How can a small protein cover exposed hydrophobic side chains when charged groups lie all around them? That was the problem posed by a surface of helix and strand on YhbY, a ribosome assembly RNA-binding protein from Catenibacterium.

The target sequence was: MLNSKQKKFLRSEAHNLKPIFQVGKDGVGEKQINSINDALKAKELIKVKLLDTCPETVNEVALEISMGTKADVVHIIGHTIVFYKSSEKGIYKI

The starting minibinder, 66 residues long, was: QRSDLDFAFLRIIDYFAGEDFDDLEEMRAAFRKAAAEDLGGYSPDFQAEIFEIFLRVLEKFLRRKQ

Predicted complex (target, then binder):
Amino acid sequence: MLNSKQKKFLRSEAHNLKPIFQVGKDGVGEKQINSINDALKAKELIKVKLLDTCPETVNEVALEISMGTKADVVHIIGHTIVFYKSSEKGIYKI
Amino acid sequence: QRSDLDFAFLRIIDYFAGEDFDDLEEMRAAFRKAAAEDLGGYSPDFQAEIFEIFLRVLEKFLRRKQ
């Protein structure tokens, strides 16, 4: 579990990242959760964007992905969610 | 009030990250503890709105686990 200082650091690191996943009309499914988990192992810090066609709210998607991947939710801005999950790569020094 | 929902949601979502809930009672108990600690400044209706999001996601998550 990240504390407030860790979340603030990661929000700053994520500021210039581009979303690498988009959640569209089908919402979040098991395949996409698995792909997100793989990306977290490689990058530790990622952005996910909801398209206007997504039937789920940003809060529902954030919780669903967090539970499915065990990632922490660093930030929610509009339709974009920032996730963090530590890996053996140690890219971010938490 | 969208930004307020996101902020409140972000404050309590960490209580659920990496947790496995097998039934609604476990999730309800965890939510009540989190709400008592971090959501006390919000109205009961607003807190209920957040709780309904958690219930919908848990039901969806449990359906996928079968």
């Amino acid at each position: 579990m990240l504390n407030s200082k860790q979340k603030k650091f990661l929000r700053s690191e994520a500021h210039n990242l581009k979303p690498i996943f988009q959640v569209g009309k089908d919402g979040v499914g098991e395949k996409q959760i698995n792909s997100i988990n793989d990306a977290l192992k490689a990058k530790e810090l990622i952005k996910v964007k909801l398209l206007d066609t997504c039937p789920e709210t940003v809060n529902e998607v954030a919780l669903e992905i967090s539970m499915g991947t065990k990632a922490d939710v660093v930030h929610i801005i509009g339709h974009t969610i920032v996730f963090y999950k530590s890996s053996e790569k140690g890219i971010y020094k938490i | 009030q969208r930004s307020d929902l996101d902020f409140a949601f972000l404050r309590i979502i960490d209580y659920f990250a990496g947790e496995d809930f097998d039934d609604l009672e476990e999730m309800r108990a965890a939510f009540r503890k989190a709400a008592a600690e971090d959501l006390g400044g919000y109205s009961p209706d607003f807190q209920a709105e957040i709780f309904e999001i958690f219930l919908r996601v848990l039901e969806k998550f449990l359906r996928r686990k079968q």

Every structure and outcome here reflects a prediction of the interface, and none was measured in a lab.

The first mutant carried D6P, Y15F and A17G in the binder's first helix. D6 had hydrogen-bonded to target N59, A17 had grazed target S66, A71 and D72, and Y15 had no steady partner. This sequence was predicted to bind more loosely and was dropped. No reliable pose emerged, perhaps because proline, alongside a new glycine, unsettled the helix.

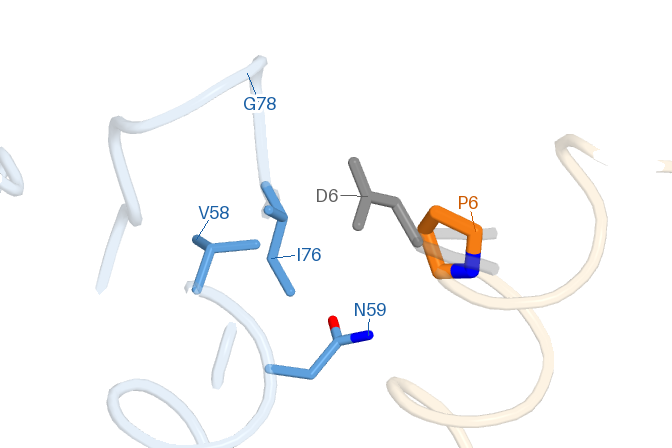
D6P is shown with the old side chain gray, the new one orange, and target V58, N59, I76 and G78 blue. Throughout, dashed lines are the polar contacts of just the one model drawn; only those that persist from model to model count as bonds in the text.

Next came G18K, D38N and F51Y. Only G18 had reached the target, brushing its S66 and K70. The prediction put this mutant ahead of the start, and it was kept. K18 formed a salt bridge with target D72, and binder D20 gained one with target K70, so charge pairing probably contributed.

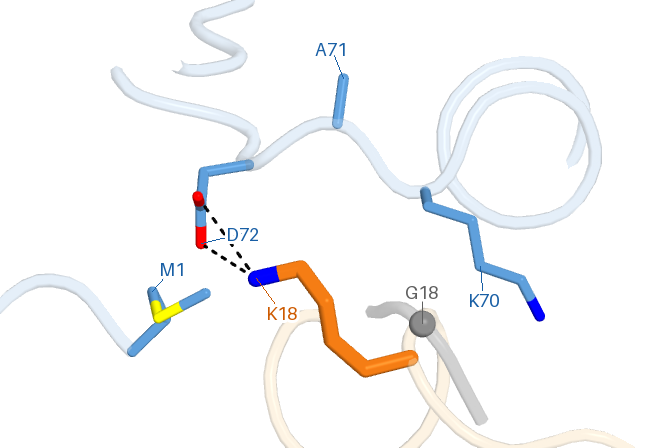
G18K is shown beside target M1, K70, A71 and D72.

Onto that went L5E, L10I, D14N and Y15A. L5 had rested on target N59 and L10 on target V73 and I76, while Y15 had no partner. D14 had paired with target K7 but sat near the target's negative D72. The computed verdict was much stronger binding, and all four changes stayed. E5 lost its contact, A15 grazed target M1, and I10 added target H75. N14 lay against target M1 and D72 and hydrogen-bonded to the backbone of target V73. A closer fit to the strand and less repulsion were plausible reasons.

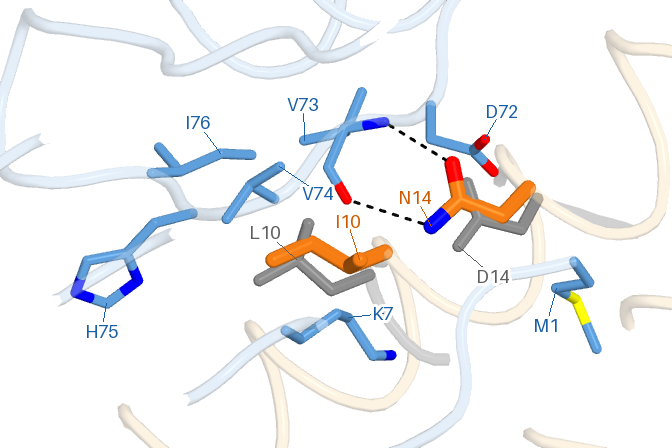
D14N and L10I are shown with target M1, K7 and D72 through I76.

Then came F9W and D22N. F9 had leaned on target N59, and D22 lay in a loop without steady contact. The pair was expected to improve binding and was carried forward. N22 remained uninvolved, whereas W9 reached target L63 and hydrogen-bonded to the backbone of target N59, making tryptophan the likelier contributor.

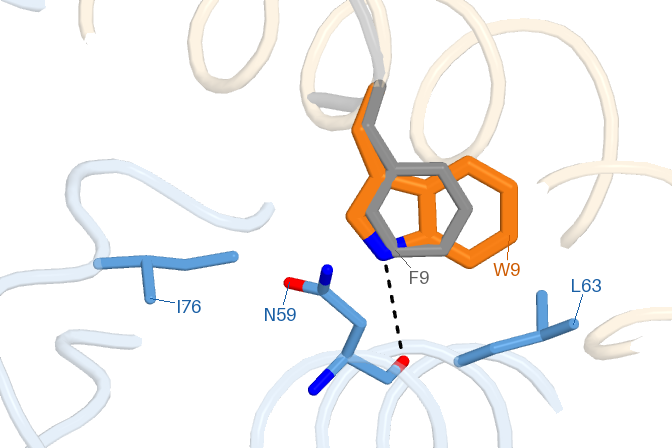
F9W is shown with target N59, L63 and I76.

W9L, A15Q and F16M replaced that tryptophan, the alanine near target M1, and a phenylalanine lying on target L63 and M67. The modelled binder became neither tighter nor weaker, so the changes were set aside. L9 kept only its packing on target N59, Q15 met target M1, and M16 retained both partners. Gains may have offset losses.

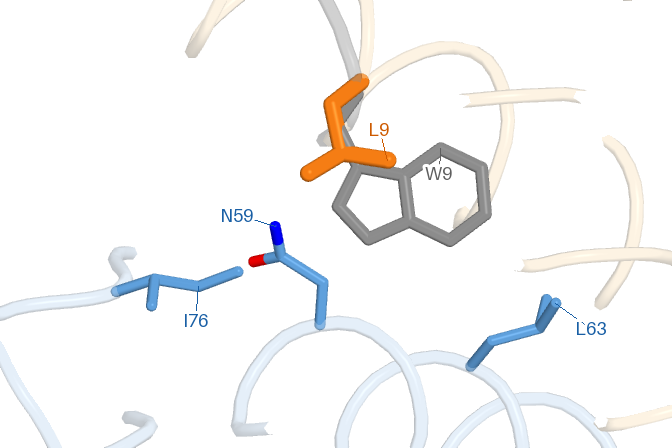
W9L is shown with target N59, L63 and I76.

Another mutant combined I13W, N14V, K18G and K60E. I13 had nestled among target A62, L63 and V73, and N14 had bonded to the strand. K18 had paired with target D72, and K60 with target E56 and E64. This sequence was predicted to bind far more loosely and gave no trustworthy pose. Crowding by tryptophan, lost polar bonds or an acid facing acids could each have been responsible.

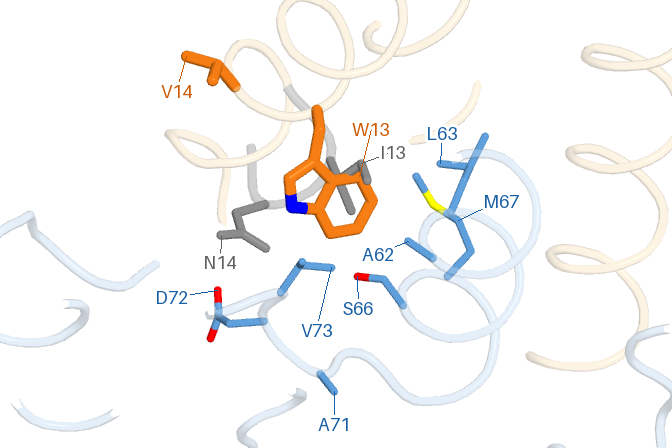
I13W and N14V are shown with target A62, L63, D72 and V73.

F16E, A17L and E19D followed. F16 had covered target L63 and M67, A17 had touched target S66 and M67, and the E19 backbone had bonded to target K70. In the prediction, this mutant fell behind the best design so far. The binder shifted, E16 and D19 held no steady contact, and L17 kept only target M67. A carboxylate probably suited that hydrophobic patch poorly.

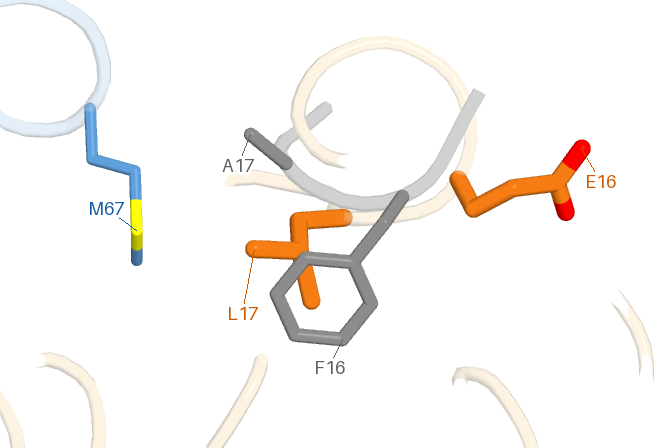
A17L and F16E are shown near target M67, with the old binder laid onto the new pose.

N14S, K18Q and V57R altered two neighbours of target D72 and a third-helix valine resting on target E60, L63 and E64. The computed verdict was weaker binding. R57 paired with target E64, but S14 lacked the strand hydrogen bond and Q18 the salt bridge. The new charge pair apparently could not cover the losses.

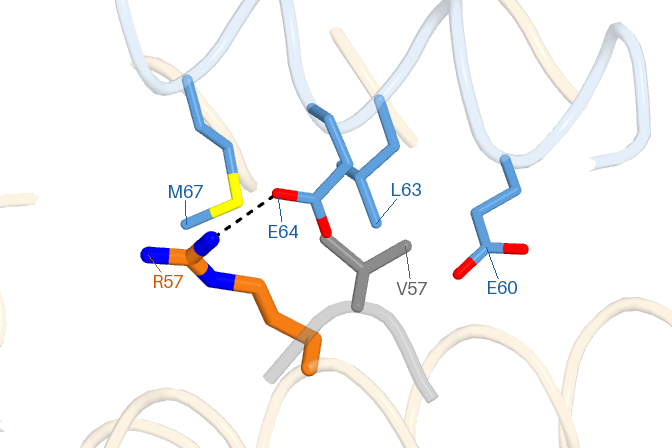
V57R is shown with target E60, L63, E64 and M67.

N14Y and F61Y replaced the asparagine bonded to target V73 and a ring lying on target M67. They were expected to weaken binding greatly. Y61 kept its partner, while Y14 bonded to the backbone of target M1 instead of the strand. Either bulk at binder position 14 or the added hydroxyl at 61 might have been costly.

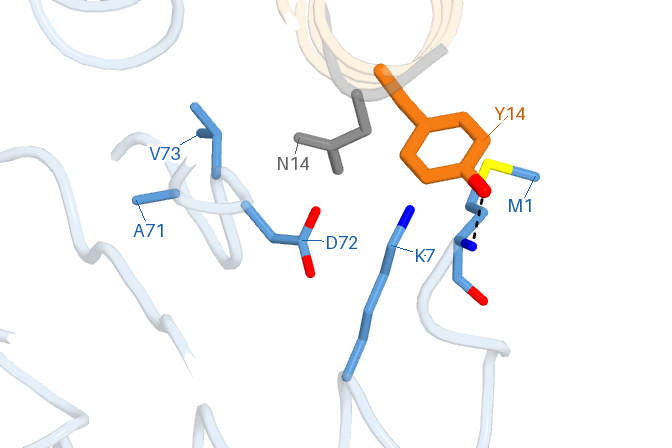
N14Y is shown with target M1, K7, D72 and V73.

Next were I10E, E49R and K60F. I10 had covered target V73, H75 and I76, E49 had grazed target N59, and K60 had bridged target E56 and E64. With these changes, the modelled binder became much weaker. E10 bonded to the backbone of target I76 but left target V73, R49 found no partner, and F60 moved to target G29 and I33. Lost hydrophobic cover and lost salt bridges were both plausible causes.

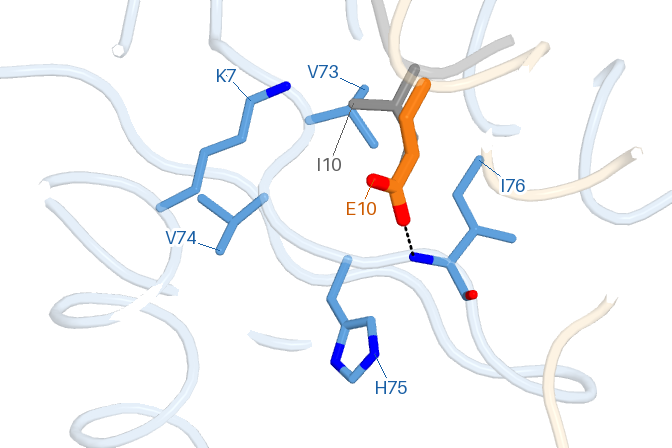
I10E is shown with target K7 and V73 through I76.

I10T and M27S changed the same isoleucine and a second-helix methionine that had brushed target M67. This sequence was predicted to bind far more loosely. T10 held only target V73, and S27 had no steady contact. Threonine branches like isoleucine but is smaller and polar, so it probably covered the strand less well.

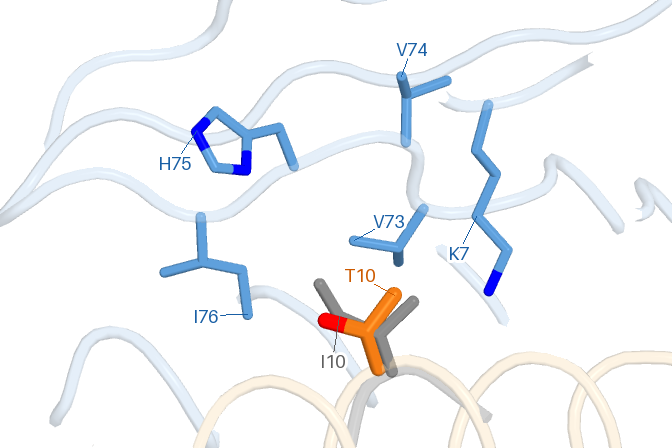
I10T is shown with target K7 and V73 through I76.

W9L, F16M and A17G involved residues facing the target helix at its N59, L63, S66 and M67. The prediction placed this mutant level with the best design so far, which stayed. L9 lost the hydrogen bond and target L63, M16 kept its partners, and G17 made only glancing contact. New bonds from binder I13 and K18 to target S66 and K70, respectively, may have compensated.

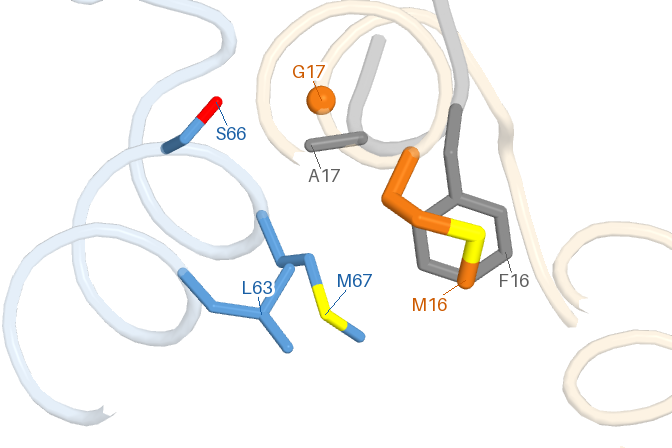
A17G and F16M are shown with target L63, S66 and M67.

Then came D6Y, I10R and D20E. D6 had grazed target I76, I10 had covered the strand, and D20 had paired with target K70. The computed verdict was weaker binding. Y6 spread over target V58, N59 and I76, but E20 lost the salt bridge. R10 bonded to the backbone of target V74 while approaching target K7 and R11, whose positive charges probably repelled it.

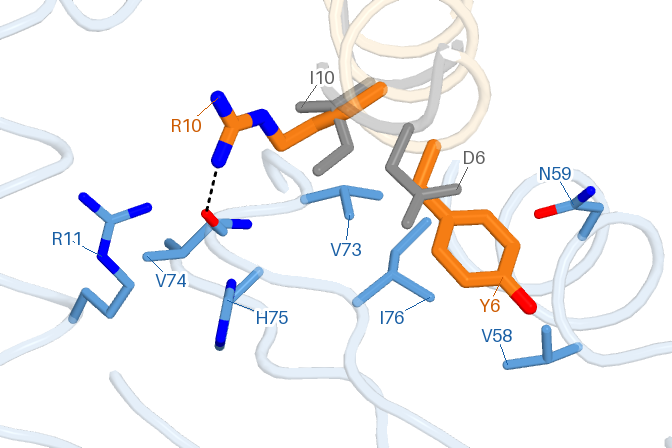
I10R and D6Y are shown with target R11, V58, N59 and V73 through I76.

A17G, D20N and E52G replaced the alanine on target S66 and M67, the aspartate paired with target K70, and a glutamate without a partner. They were expected to leave binding as it was and were not retained. N20 merely brushed target K70 and G52 stayed uninvolved, but the G17 backbone bonded to that same lysine, perhaps making up for the salt bridge.

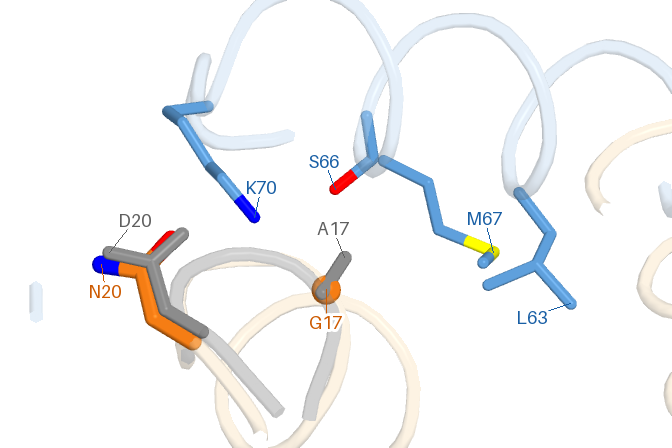
A17G and D20N are shown with target L63, S66, M67 and K70.

W9F, I10L and F61Y altered residues resting, respectively, on target N59 and L63, the strand, and target M67. Once they were introduced, the modelled binder became much weaker. F9 lost the hydrogen bond and target L63, L10 lost target H75, and Y61 kept its contact. Side-chain shape seemed to matter, although no single change could be blamed.

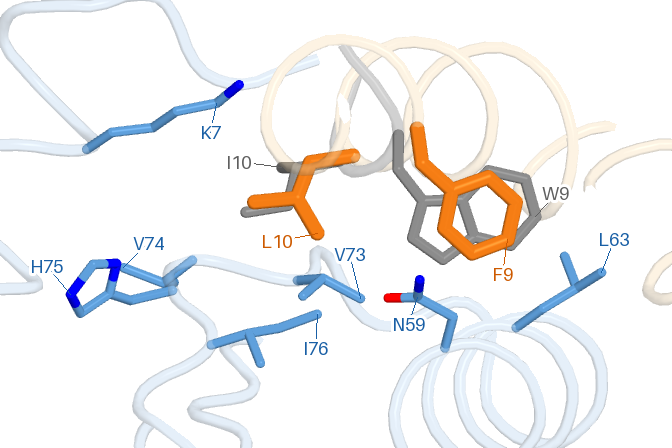
I10L and W9F are shown with target N59, L63 and V73 through I76.

D6Q, F7A and F16M came next. D6 and F7 had only skimmed target I76 and R11, respectively, while F16 had covered target L63 and M67. This sequence was predicted to bind more tightly and was kept. Q6 settled against target I76 and hydrogen-bonded to its backbone, A7 had no steady contact, and M16 retained both partners. Since F16M had appeared in mutants with no net gain, glutamine's longer reach was a plausible explanation.

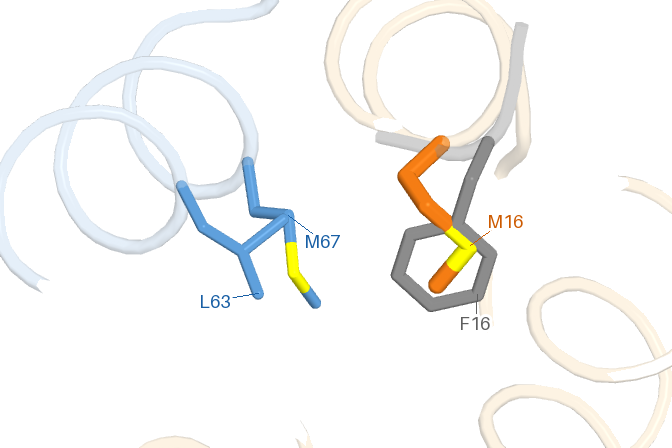
F16M is shown with target L63 and M67.

On that background came Q6K, N14E, K18R and F54W. Q6 and N14 had bonded to the strand backbone, K18 had paired with target D72, and F54 had grazed target L63. The prediction put this mutant level with the best design so far, and it was not adopted. K6 kept the hydrogen bond, R18 the salt bridge and W54 the light touch. E14 lost its strand bond and sat near target D72, but pairing with target K7 may have balanced that.

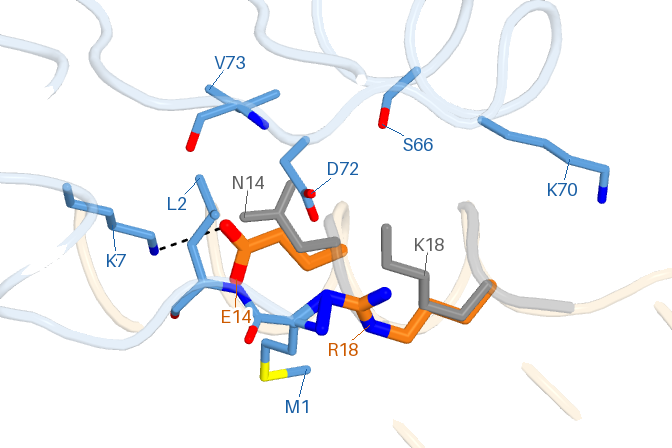
N14E and K18R are shown with target M1, K7, D72 and V73.

The best design overall therefore carried L5E, D6Q, F7A, F9W, L10I, D14N, Y15A, F16M, G18K, D22N, D38N and F51Y. Its interface was confidently modelled, and it was predicted to bind far better than the start.

Its sequence was: QRSDEQAAWIRIINAMAKEDFNDLEEMRAAFRKAAAENLGGYSPDFQAEIYEIFLRVLEKFLRRKQ

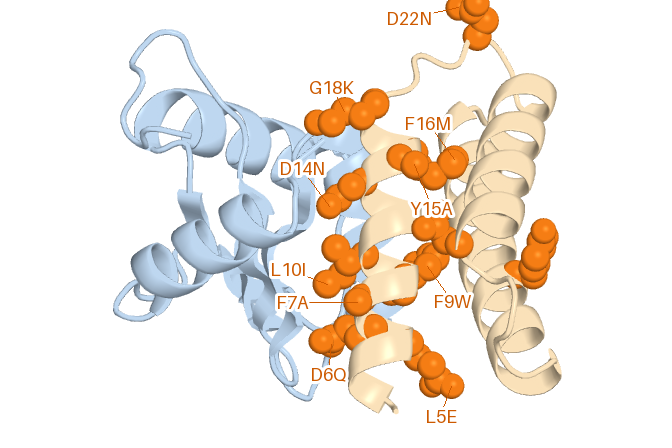
The final complex is shown with the target pale blue, the binder pale orange, and side chains that differ from the start as orange spheres.

So what did this target want? The predictions favored a hydrophobic centre, with binder I10 on the strand, I13 between strand and helix, and W9, V57 and F61 along the target helix. Binder position 16 accepted methionine or phenylalanine, and leucine was tolerated at 9 alongside other changes.

Around that centre, they favored hydrogen bonds to the strand backbone from binder Q6 and N14, a positive residue at 18 facing target D72, and binder K60 and R64 beside the target's glutamates. They disfavored mutants with charged, polar or differently branched side chains at binder position 10, proline at 6, large rings at 13 or 14, acids at 16 or 60, or tyrosine at 61. Because the changes came in groups, each of those warnings remained an inference.